Target: IrrE N-terminal-like domain-containing protein.

Target sequence (possibly a single domain): MCAFIEKNYKKIRKKYLLTSPEDLLKQADVDLLPLPLDDNTGGFTMTNDRCSTIVVNSEWDSHYLGFVILHEFSHLVLHGGSSTPYYRRIGAGRFVPKIEHEANELAMKLLLDMHDKDEIKRLTKSQLIYYLGIDEDLLRYIPKFTR

Starting binder sequence: SSERDERIAIQILDYLIKNGTKGLTERVVEKMLSEVKKVLDSSEEVRKLLKEAIKKLPDDEVFIEALEKVLSQ

Structure prediction before any mutation:
């Protein structure tokens, strides 16, 4: 794992209780705004000098918005909040942009900390997709487990 | 809360002033401006920022059309 990501992950873990994506936003004073975006778009971030708002697609199944929230939050922490919108298949392909890889890597570490580590080790890859509420393309960001 | 509503309206207008409507559909911009409308009567700051957005986005057709629809409701 990149030293840049590990440093920021440790800062977040020290500063916040990692219970759920929505609780993380509340603790960080980041507003959450549901809006009916187009089907391909899960969310994006608005920020100014004083505060930040994460917009999420109110028409997506809420189970799958957890990772969207953490991905957008990761851009706030790592990249100053300037980001391309979250599209479906954001982890797809070999040539995902570097900043999107960084956001996905940090978001996955946070998401895993919000779930039972024994279940993560026990579950198959197919079961983890459902359990964590992620696309299959994002499995690449989950550390390997030995069963 | 009305404090949260004002905060979000300010965020929306700051975003539009900085970025315009690039990458946004008229439908999405209408929903964003509906959030702004919630506090137009109660917030001088939001009214001031909307005037600024109008001034800075004179050729943004998505913004203009969305705003006209929202204000006509």
């Amino acid at each position: 794992m990149c030293a840049f990501i590990e440093k920021n992950y440790k800062k977040i873990r020290k500063k916040y209780l990692l219970t759920s994506p929505e609780d993380l936003l509340k603790q960080a004073d980041v507003d959450l705004l549901p809006l009916p975006l187009d089907d391909n778009t899960g969310g994006f971030t608005m920020t100014n000098d004083r505060c930040s708002t994460i917009v999420v697609n109110s028409e997506w199944d809420s189970h799958y918005l957890g990772f969207v929230i953490l991905h957008e939050f990761s851009h706030l922490v790592l990249h100053g909040g300037s980001s391309t919108p979250y599209y479906r298949r954001i982890g797809a392909g070999r040539f995902v942009p570097k900043i999107e890889h960084e956001a996905n890597e940090l978001a996955m570490k946070l998401l895993l900390d919000m779930h039972d580590k024994d279940e993560i080790k026990r579950l198959t890859k197919s079961q983890l997709i459902y359990y964590l509420g992620i696309d299959e393309d994002l499995l690449r960001y989950i550390p390997k487990f030995t069963r | 809360s009305s404090e949260r509503d004002e905060r979000i309206a300010i965020q929306i207008l700051d975003y539009l002033i900085k970025n315009g409507t690039k990458g946004l559909t008229e439908r999405v911009v209408e929903k964003m401006l509906s959030e702004v409308k919630k506090v137009l009567d109660s917030s001088e700051e939001v009214r001031k920022l909307l005037k600024e957005a109008i001034k800075k986005l004179p050729d943004d057709e998505v913004f203009i059309e969305a705003l006209e629809k929202v204000l006509s409701q």

All structures and binding outcomes here were predicted, and none was measured experimentally.

## Trial 1: Q11->S

The first replacement was Q11->S, in binder helix 1. The glutamine had rested against target C51 and S52 and hydrogen-bonded to the C51 backbone. The variant ranked far higher than the starting design and became the baseline. Serine lay against target M46 and formed a hydrogen bond with T53. Its short side chain probably let the helix sit comfortably against the target's strands while still reaching a polar partner.

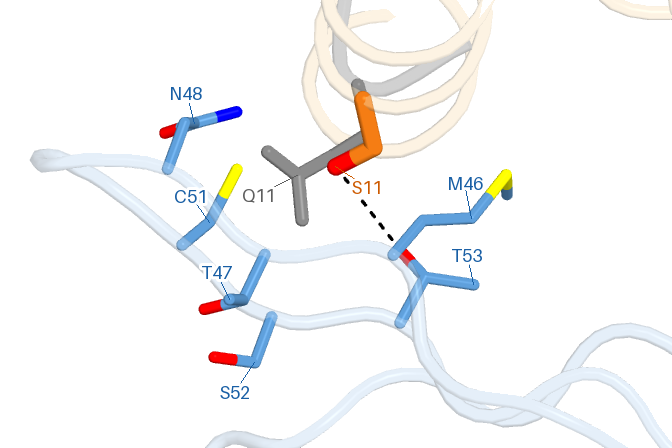
Q11->S near target M46, C51, S52 and T53, with the old side chain gray, the new one orange and target residues blue. These views use one predicted model apiece and draw its polar contacts as dashes; the text goes by what most predictions agree on, which may be fewer bonds.

## Trial 2: I10->T and L24->K

This trial paired I10->T in helix 1 with L24->K in a binder loop. I10 had grazed target N48 and R50, and L24 had just reached target F44. Together they were predicted to impair binding, and neither was kept. T10 remained peripheral, while K24 and binder M32 settled against target F44 and binder I8 lost contact with target D31. Placing a charge beside a hydrophobic patch may have been costly, but the two effects were not separated.

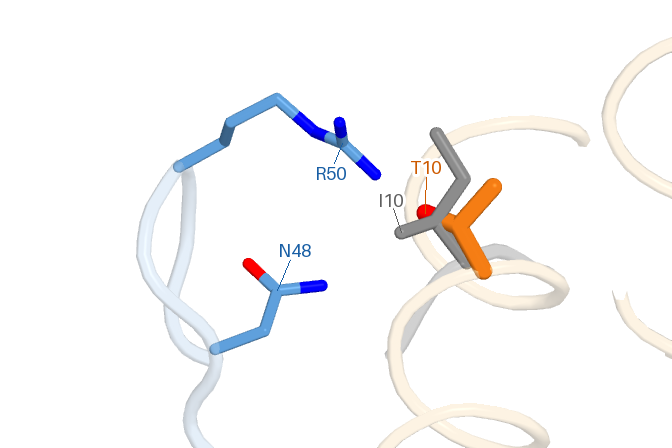
I10->T beside target N48 and R50.

## Trial 3: S11->T and D14->T

S11->T and D14->T put two threonines into helix 1. S11 had touched target M46 and hydrogen-bonded to T53, while D14 had leaned on target N48 and hydrogen-bonded to it. The ranking was essentially unchanged, so the baseline stayed. T11 retained the M46 contact but switched its hydrogen bond to N48, which T14 also bonded to. Small hydroxyl-bearing side chains appeared acceptable here, although opposing effects could have cancelled.

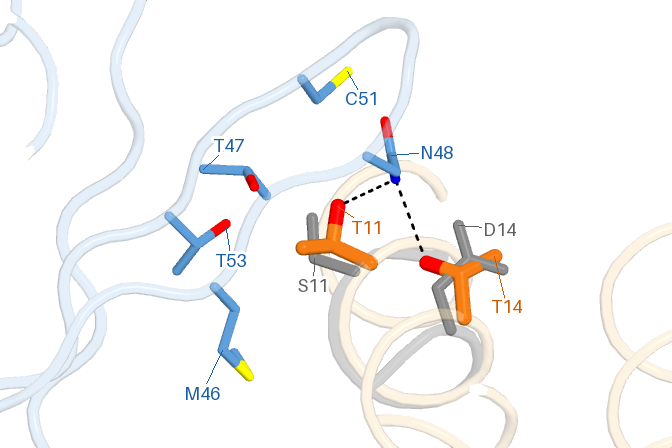
S11->T and D14->T with target M46, N48 and T53.

## Trial 4: R27->E

R27->E reversed a charge in helix 2, where the arginine had contacted target P36 and made a salt bridge with target E59. By the model, the variant was more likely to bind, and it became the baseline. E27 only brushed P36. Elsewhere, binder I10 gained contact with target C51, binder I8 left target L33, and binder D14 lost its hydrogen bond to target N48. These contacts did not readily explain the gain, but the salt bridge was evidently dispensable.

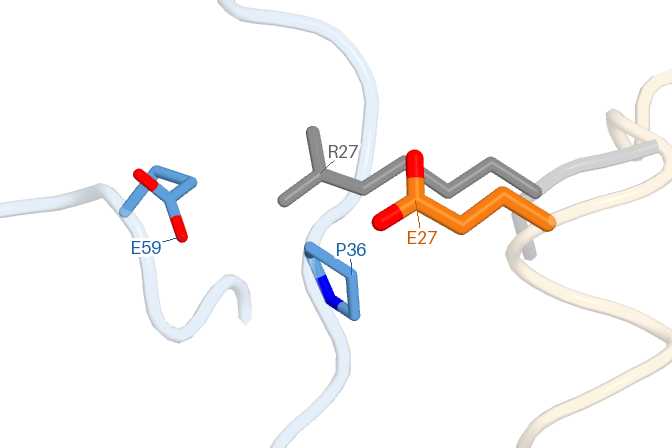
R27->E with target P36 and E59.

## Trial 5: K22->P

K22->P changed a binder loop residue that had no consistent contact with the target. The design ranked lower than the baseline and was dropped. Proline made no lasting contact either, so the interface offered no explanation. Its ring restricts the backbone and may have disfavored the loop shape between the first two helices.

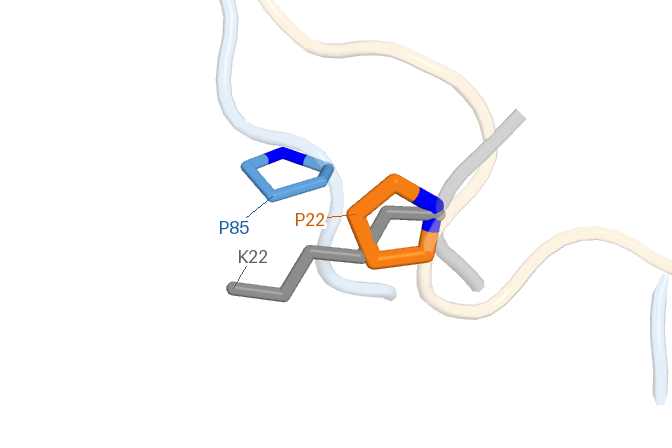
K22->P, shown with target P85.

## Trial 6: S2->H

At the beginning of helix 1, S2->H replaced a serine with no regular partner on the target. This was predicted to impair binding severely, and the serine was retained. Histidine also found no partner, while binder D14 regained its hydrogen bond to target N48 and binder I10 lost target C51. Those shifts hardly accounted for so large a drop. Serine often stabilizes the start of a helix, which may have been its role here.

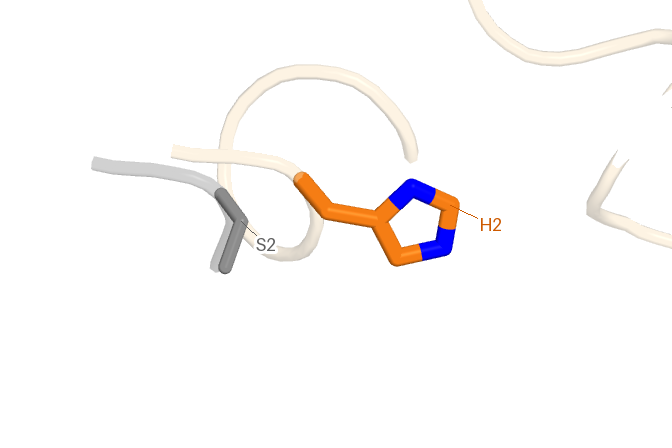
S2->H, with no target residue near enough to be drawn.

## Trial 7: R4->H and K31->Y

R4->H in helix 1 came with K31->Y in helix 2. R4 had hydrogen-bonded to the backbone of target L32, and K31 had lain against target P36. The pair ranked far lower and was discarded.

H4 touched and hydrogen-bonded to target D31 instead, while Y31 stayed on P36. Binder R7 gained bonds to target D29 and binder I8 met target L33, but binder I10 and L24 lost target C51 and F44, respectively. Histidine may have been too short to reproduce arginine's backbone bond, though the tyrosine could also have contributed.

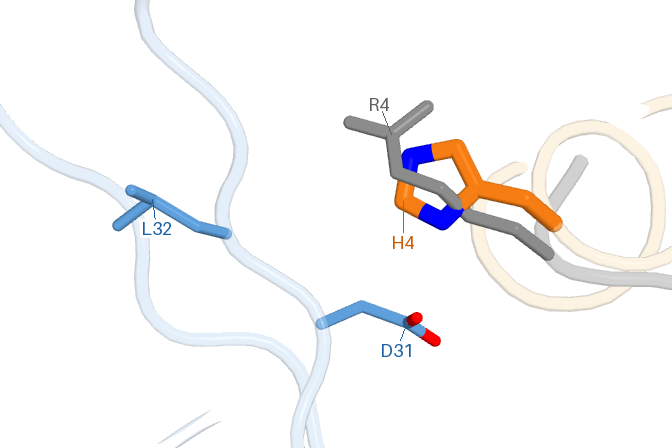
R4->H next to target D31 and L32.

## Trial 8: S11->N and D14->S

The replacements were S11->N and D14->S, both in helix 1. In the baseline, S11 contacted target M46 and hydrogen-bonded to T53, and D14 rested on target N48. The model judged this variant much less likely to bind, so it was not adopted.

N11 touched target M46, C51, S52 and T53 and hydrogen-bonded to N48 and T53. Meanwhile, S14 scarcely reached N48, and binder I10 lost C51. The larger asparagine may have propped the helix away from the target, gaining its own contacts at its neighbors' expense.

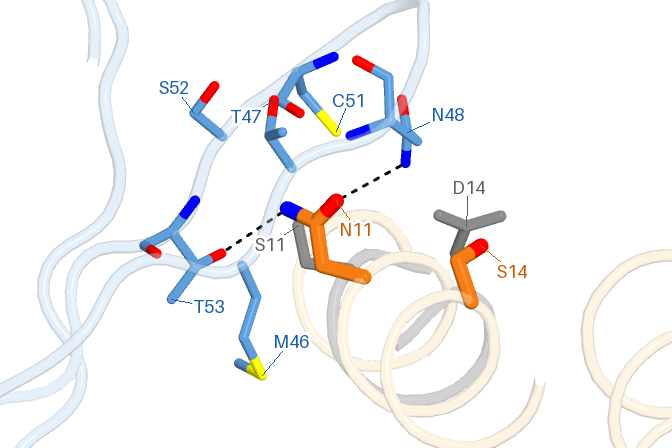
S11->N and D14->S among target M46, N48, C51, S52 and T53.

## Trial 9: D14->S and K51->G

Here D14->S was combined with K51->G in binder helix 3. D14 had contacted target N48, whereas K51 had no persistent target contact. The combination was predicted to improve binding, and both replacements entered the baseline.

S14 kept the N48 contact and added a hydrogen bond to it, while G51 stayed out of the interface. That bond was a plausible source of the gain, although neither replacement was tested alone. The result also pointed to N11 as the likelier problem in trial 8.

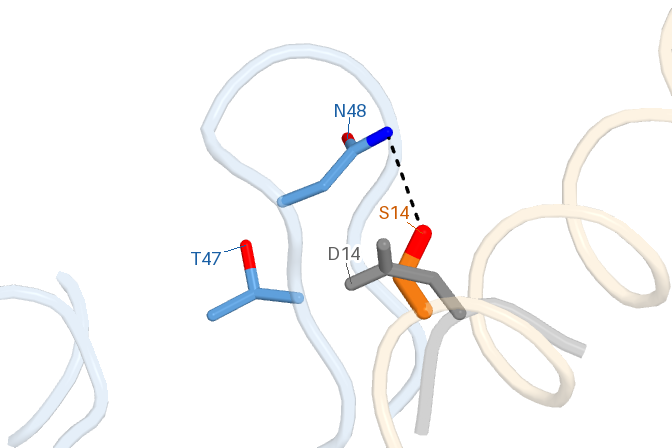
D14->S beside target T47 and N48.

## Trial 10: S11->M

S11->M introduced a long, nonpolar side chain into helix 1. By now the serine touched target M46 and hydrogen-bonded to both T53 and the C51 backbone. The variant ranked far below the baseline and was set aside.

Methionine spread across target M46, T47, N48, C51 and S52 but made neither hydrogen bond. Binder I10 lost C51, and binder S14 came away from N48. Together with the glutamine and asparagine results, this suggested that position 11 had room for only a small side chain.

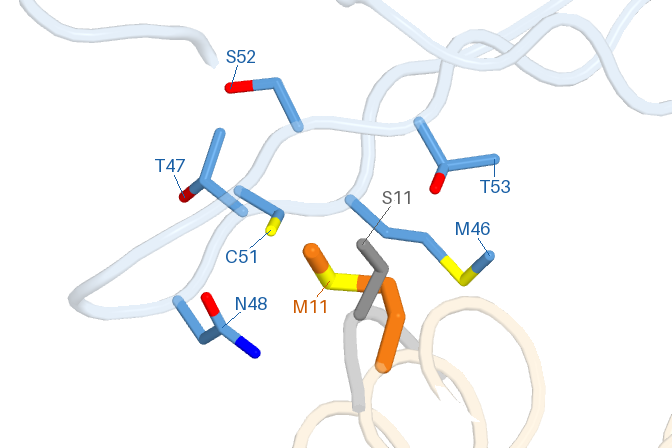
S11->M with target M46, T47, N48, C51, S52 and T53.

## Trial 11: I10->N and E45->A

I10->N in helix 1 was tried with E45->A in helix 3. I10 had sat against target C51, and E45 had formed a salt bridge with target R50. Predicted binding was strongly impaired, leaving the baseline in place. N10 only skimmed target N48, A45 had no stable contact, and binder K31 lost target L35. Removing either the nonpolar contact or the charge pair could have caused the drop, as could both.

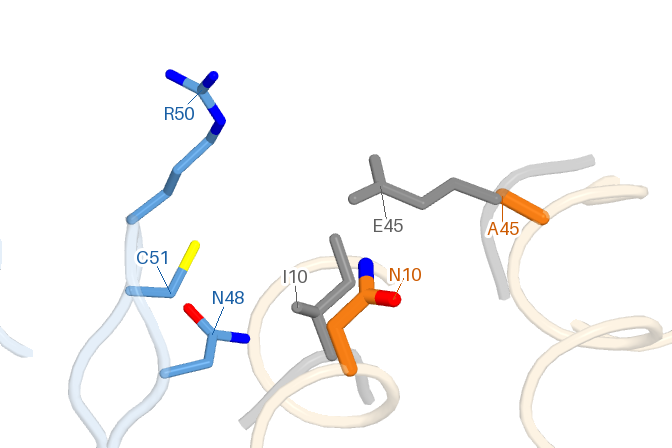
I10->N and E45->A with target N48, R50 and C51.

## Trial 12: R4->E and E35->N

This trial joined R4->E in helix 1 to E35->N in helix 2. R4 had bonded to the target L32 backbone, and E35 had rested against target L33. The design ranked lower and was not carried forward.

E4 lost the backbone bond and put a negative charge near target D31, while N35 made only marginal contact with L33. Binder I8 and I12 gained L33 and binder E27 gained target P36, but binder I10, S14 and K31 each lost an interaction. Repulsion from D31 was a likely contributor, though it was not isolated.

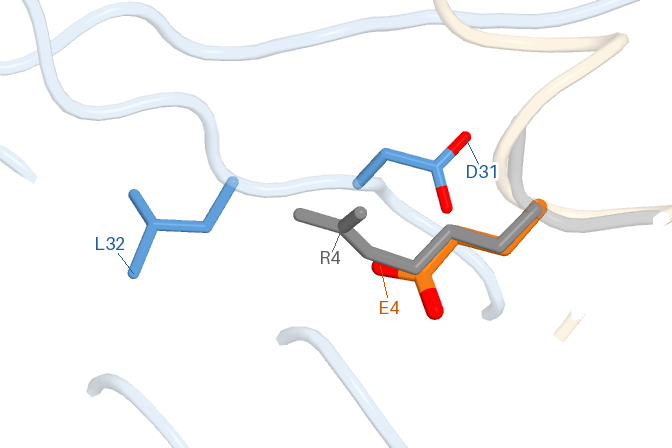
R4->E near target D31 and L32.

## Trial 13: R4->Y

R4->Y changed only the helix 1 arginine that hydrogen-bonded to the backbone of target L32. Binding became far less likely, by the model, and arginine stayed. Tyrosine preserved that bond and lay against target D31, and binder I8 gained target L33. However, binder R7 and I10 both lost target C51, and binder S14 lost its hydrogen bond to target N48. The backbone bond alone was apparently insufficient, perhaps because the rigid ring shifted the helix where flexible arginine did not.

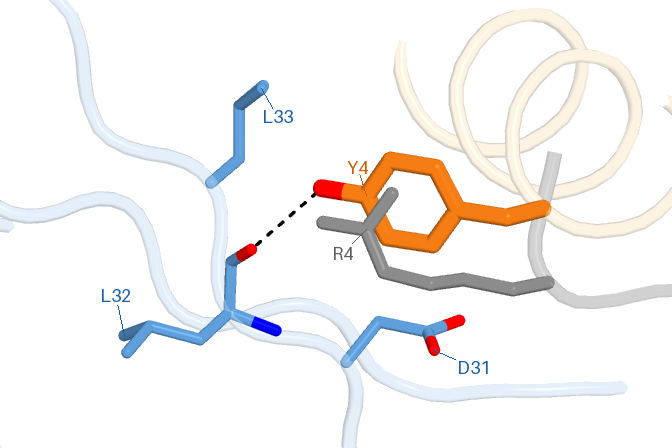
R4->Y alongside target D31, L32 and L33.

## Trial 14: I8->T

In helix 1, I8->T replaced an isoleucine that had pressed against target D31. The variant ranked much lower, so isoleucine was kept. Threonine made only glancing contact with target D31, L33 and T53, and a new salt bridge from binder R4 to D31 did not compensate. The smaller, more polar side chain probably left this part of the interface underfilled.

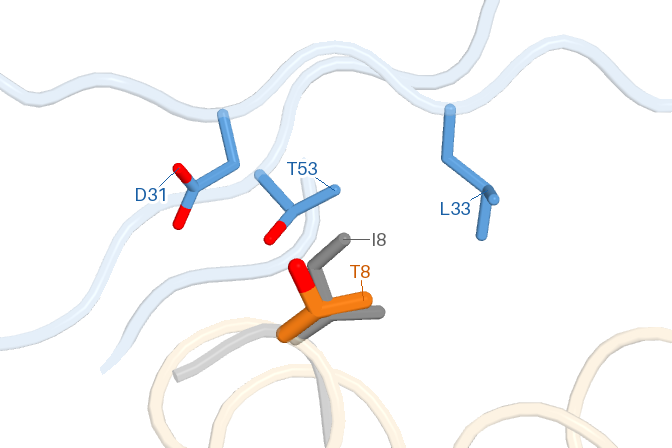
I8->T with target D31, L33 and T53.

## Trial 15: E35->I

E35->I removed a charge from helix 2, where the glutamate had lain against target L33. Predicted binding stayed about the same, and the baseline was unchanged. Isoleucine maintained the L33 contact, binder V28 gained target P36, and binder S14 fitted less closely against target N48. Either side chain seemed able to cover L33 with its carbon atoms, so extra hydrophobicity brought no clear benefit.

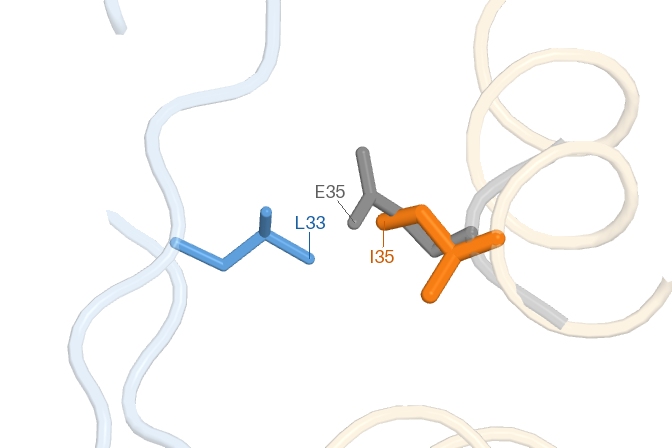
E35->I beside target L33.

## Trial 16: R4->K and M32->L

R4->K in helix 1 accompanied M32->L in helix 2. R4 had supplied the hydrogen bond to the target L32 backbone, and binder M32 had contacted target L35. The pair was predicted to impair binding greatly and was rejected.

The new leucine kept target L35 and added M46, whereas K4 merely grazed target D31 and L32. Loss of the backbone bond was the more visible cause, suggesting that positive charge could not substitute for arginine's reach and shape. A cost from the leucine could not be excluded.

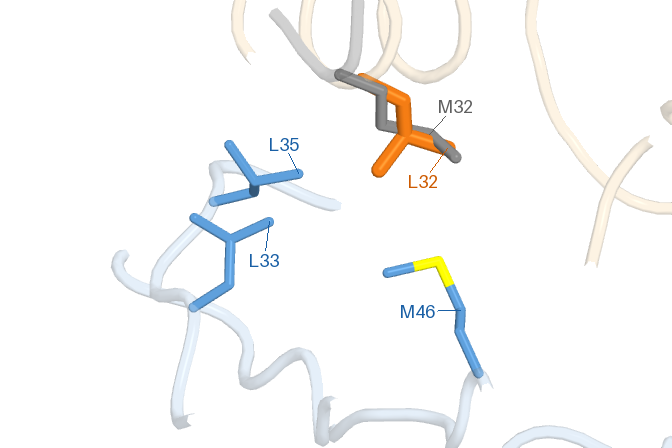
M32->L with target L33, L35 and M46.

## Final design

The best design was the baseline established in trial 9, carrying Q11->S, D14->S, R27->E and K51->G. It ranked far higher than the start, and its interface was predicted with confidence.

Final binder sequence: SSERDERIAISILSYLIKNGTKGLTEEVVEKMLSEVKKVLDSSEEVRKLLGEAIKKLPDDEVFIEALEKVLSQ

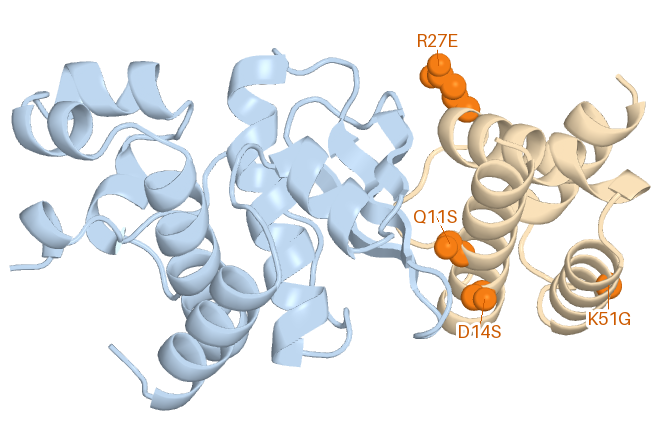
The final complex, with the target pale blue, the binder pale orange and side chains that differ from the start as orange spheres.

## What the predictions favored

Binder helix 1 carried much of the interface. The predictions favored arginine at position 4, bonding to the target L32 backbone, and a bulky nonpolar isoleucine at 8. Position 11 did best with a small hydroxyl-bearing residue, with serine fitting against target M46, C51 and T53. Paired replacements gave less direct support for isoleucine at 10 against target C51, serine at 14 beside target N48, and glutamate at 45 opposite target R50.

Binder I12, Y15, L24, V28, K31 and M32 covered the target's hydrophobic L35, P36, L37, F44 and M46, and binder R7 paired with target D31, though none was varied alone. Position 35 accepted glutamate or isoleucine, and position 27 favored glutamate over arginine.

The predictions argued against longer side chains at 11, any tested substitute for R4, and threonine at 8. They also disfavored histidine at 2 and proline at 22, even though neither position made steady contact with the target.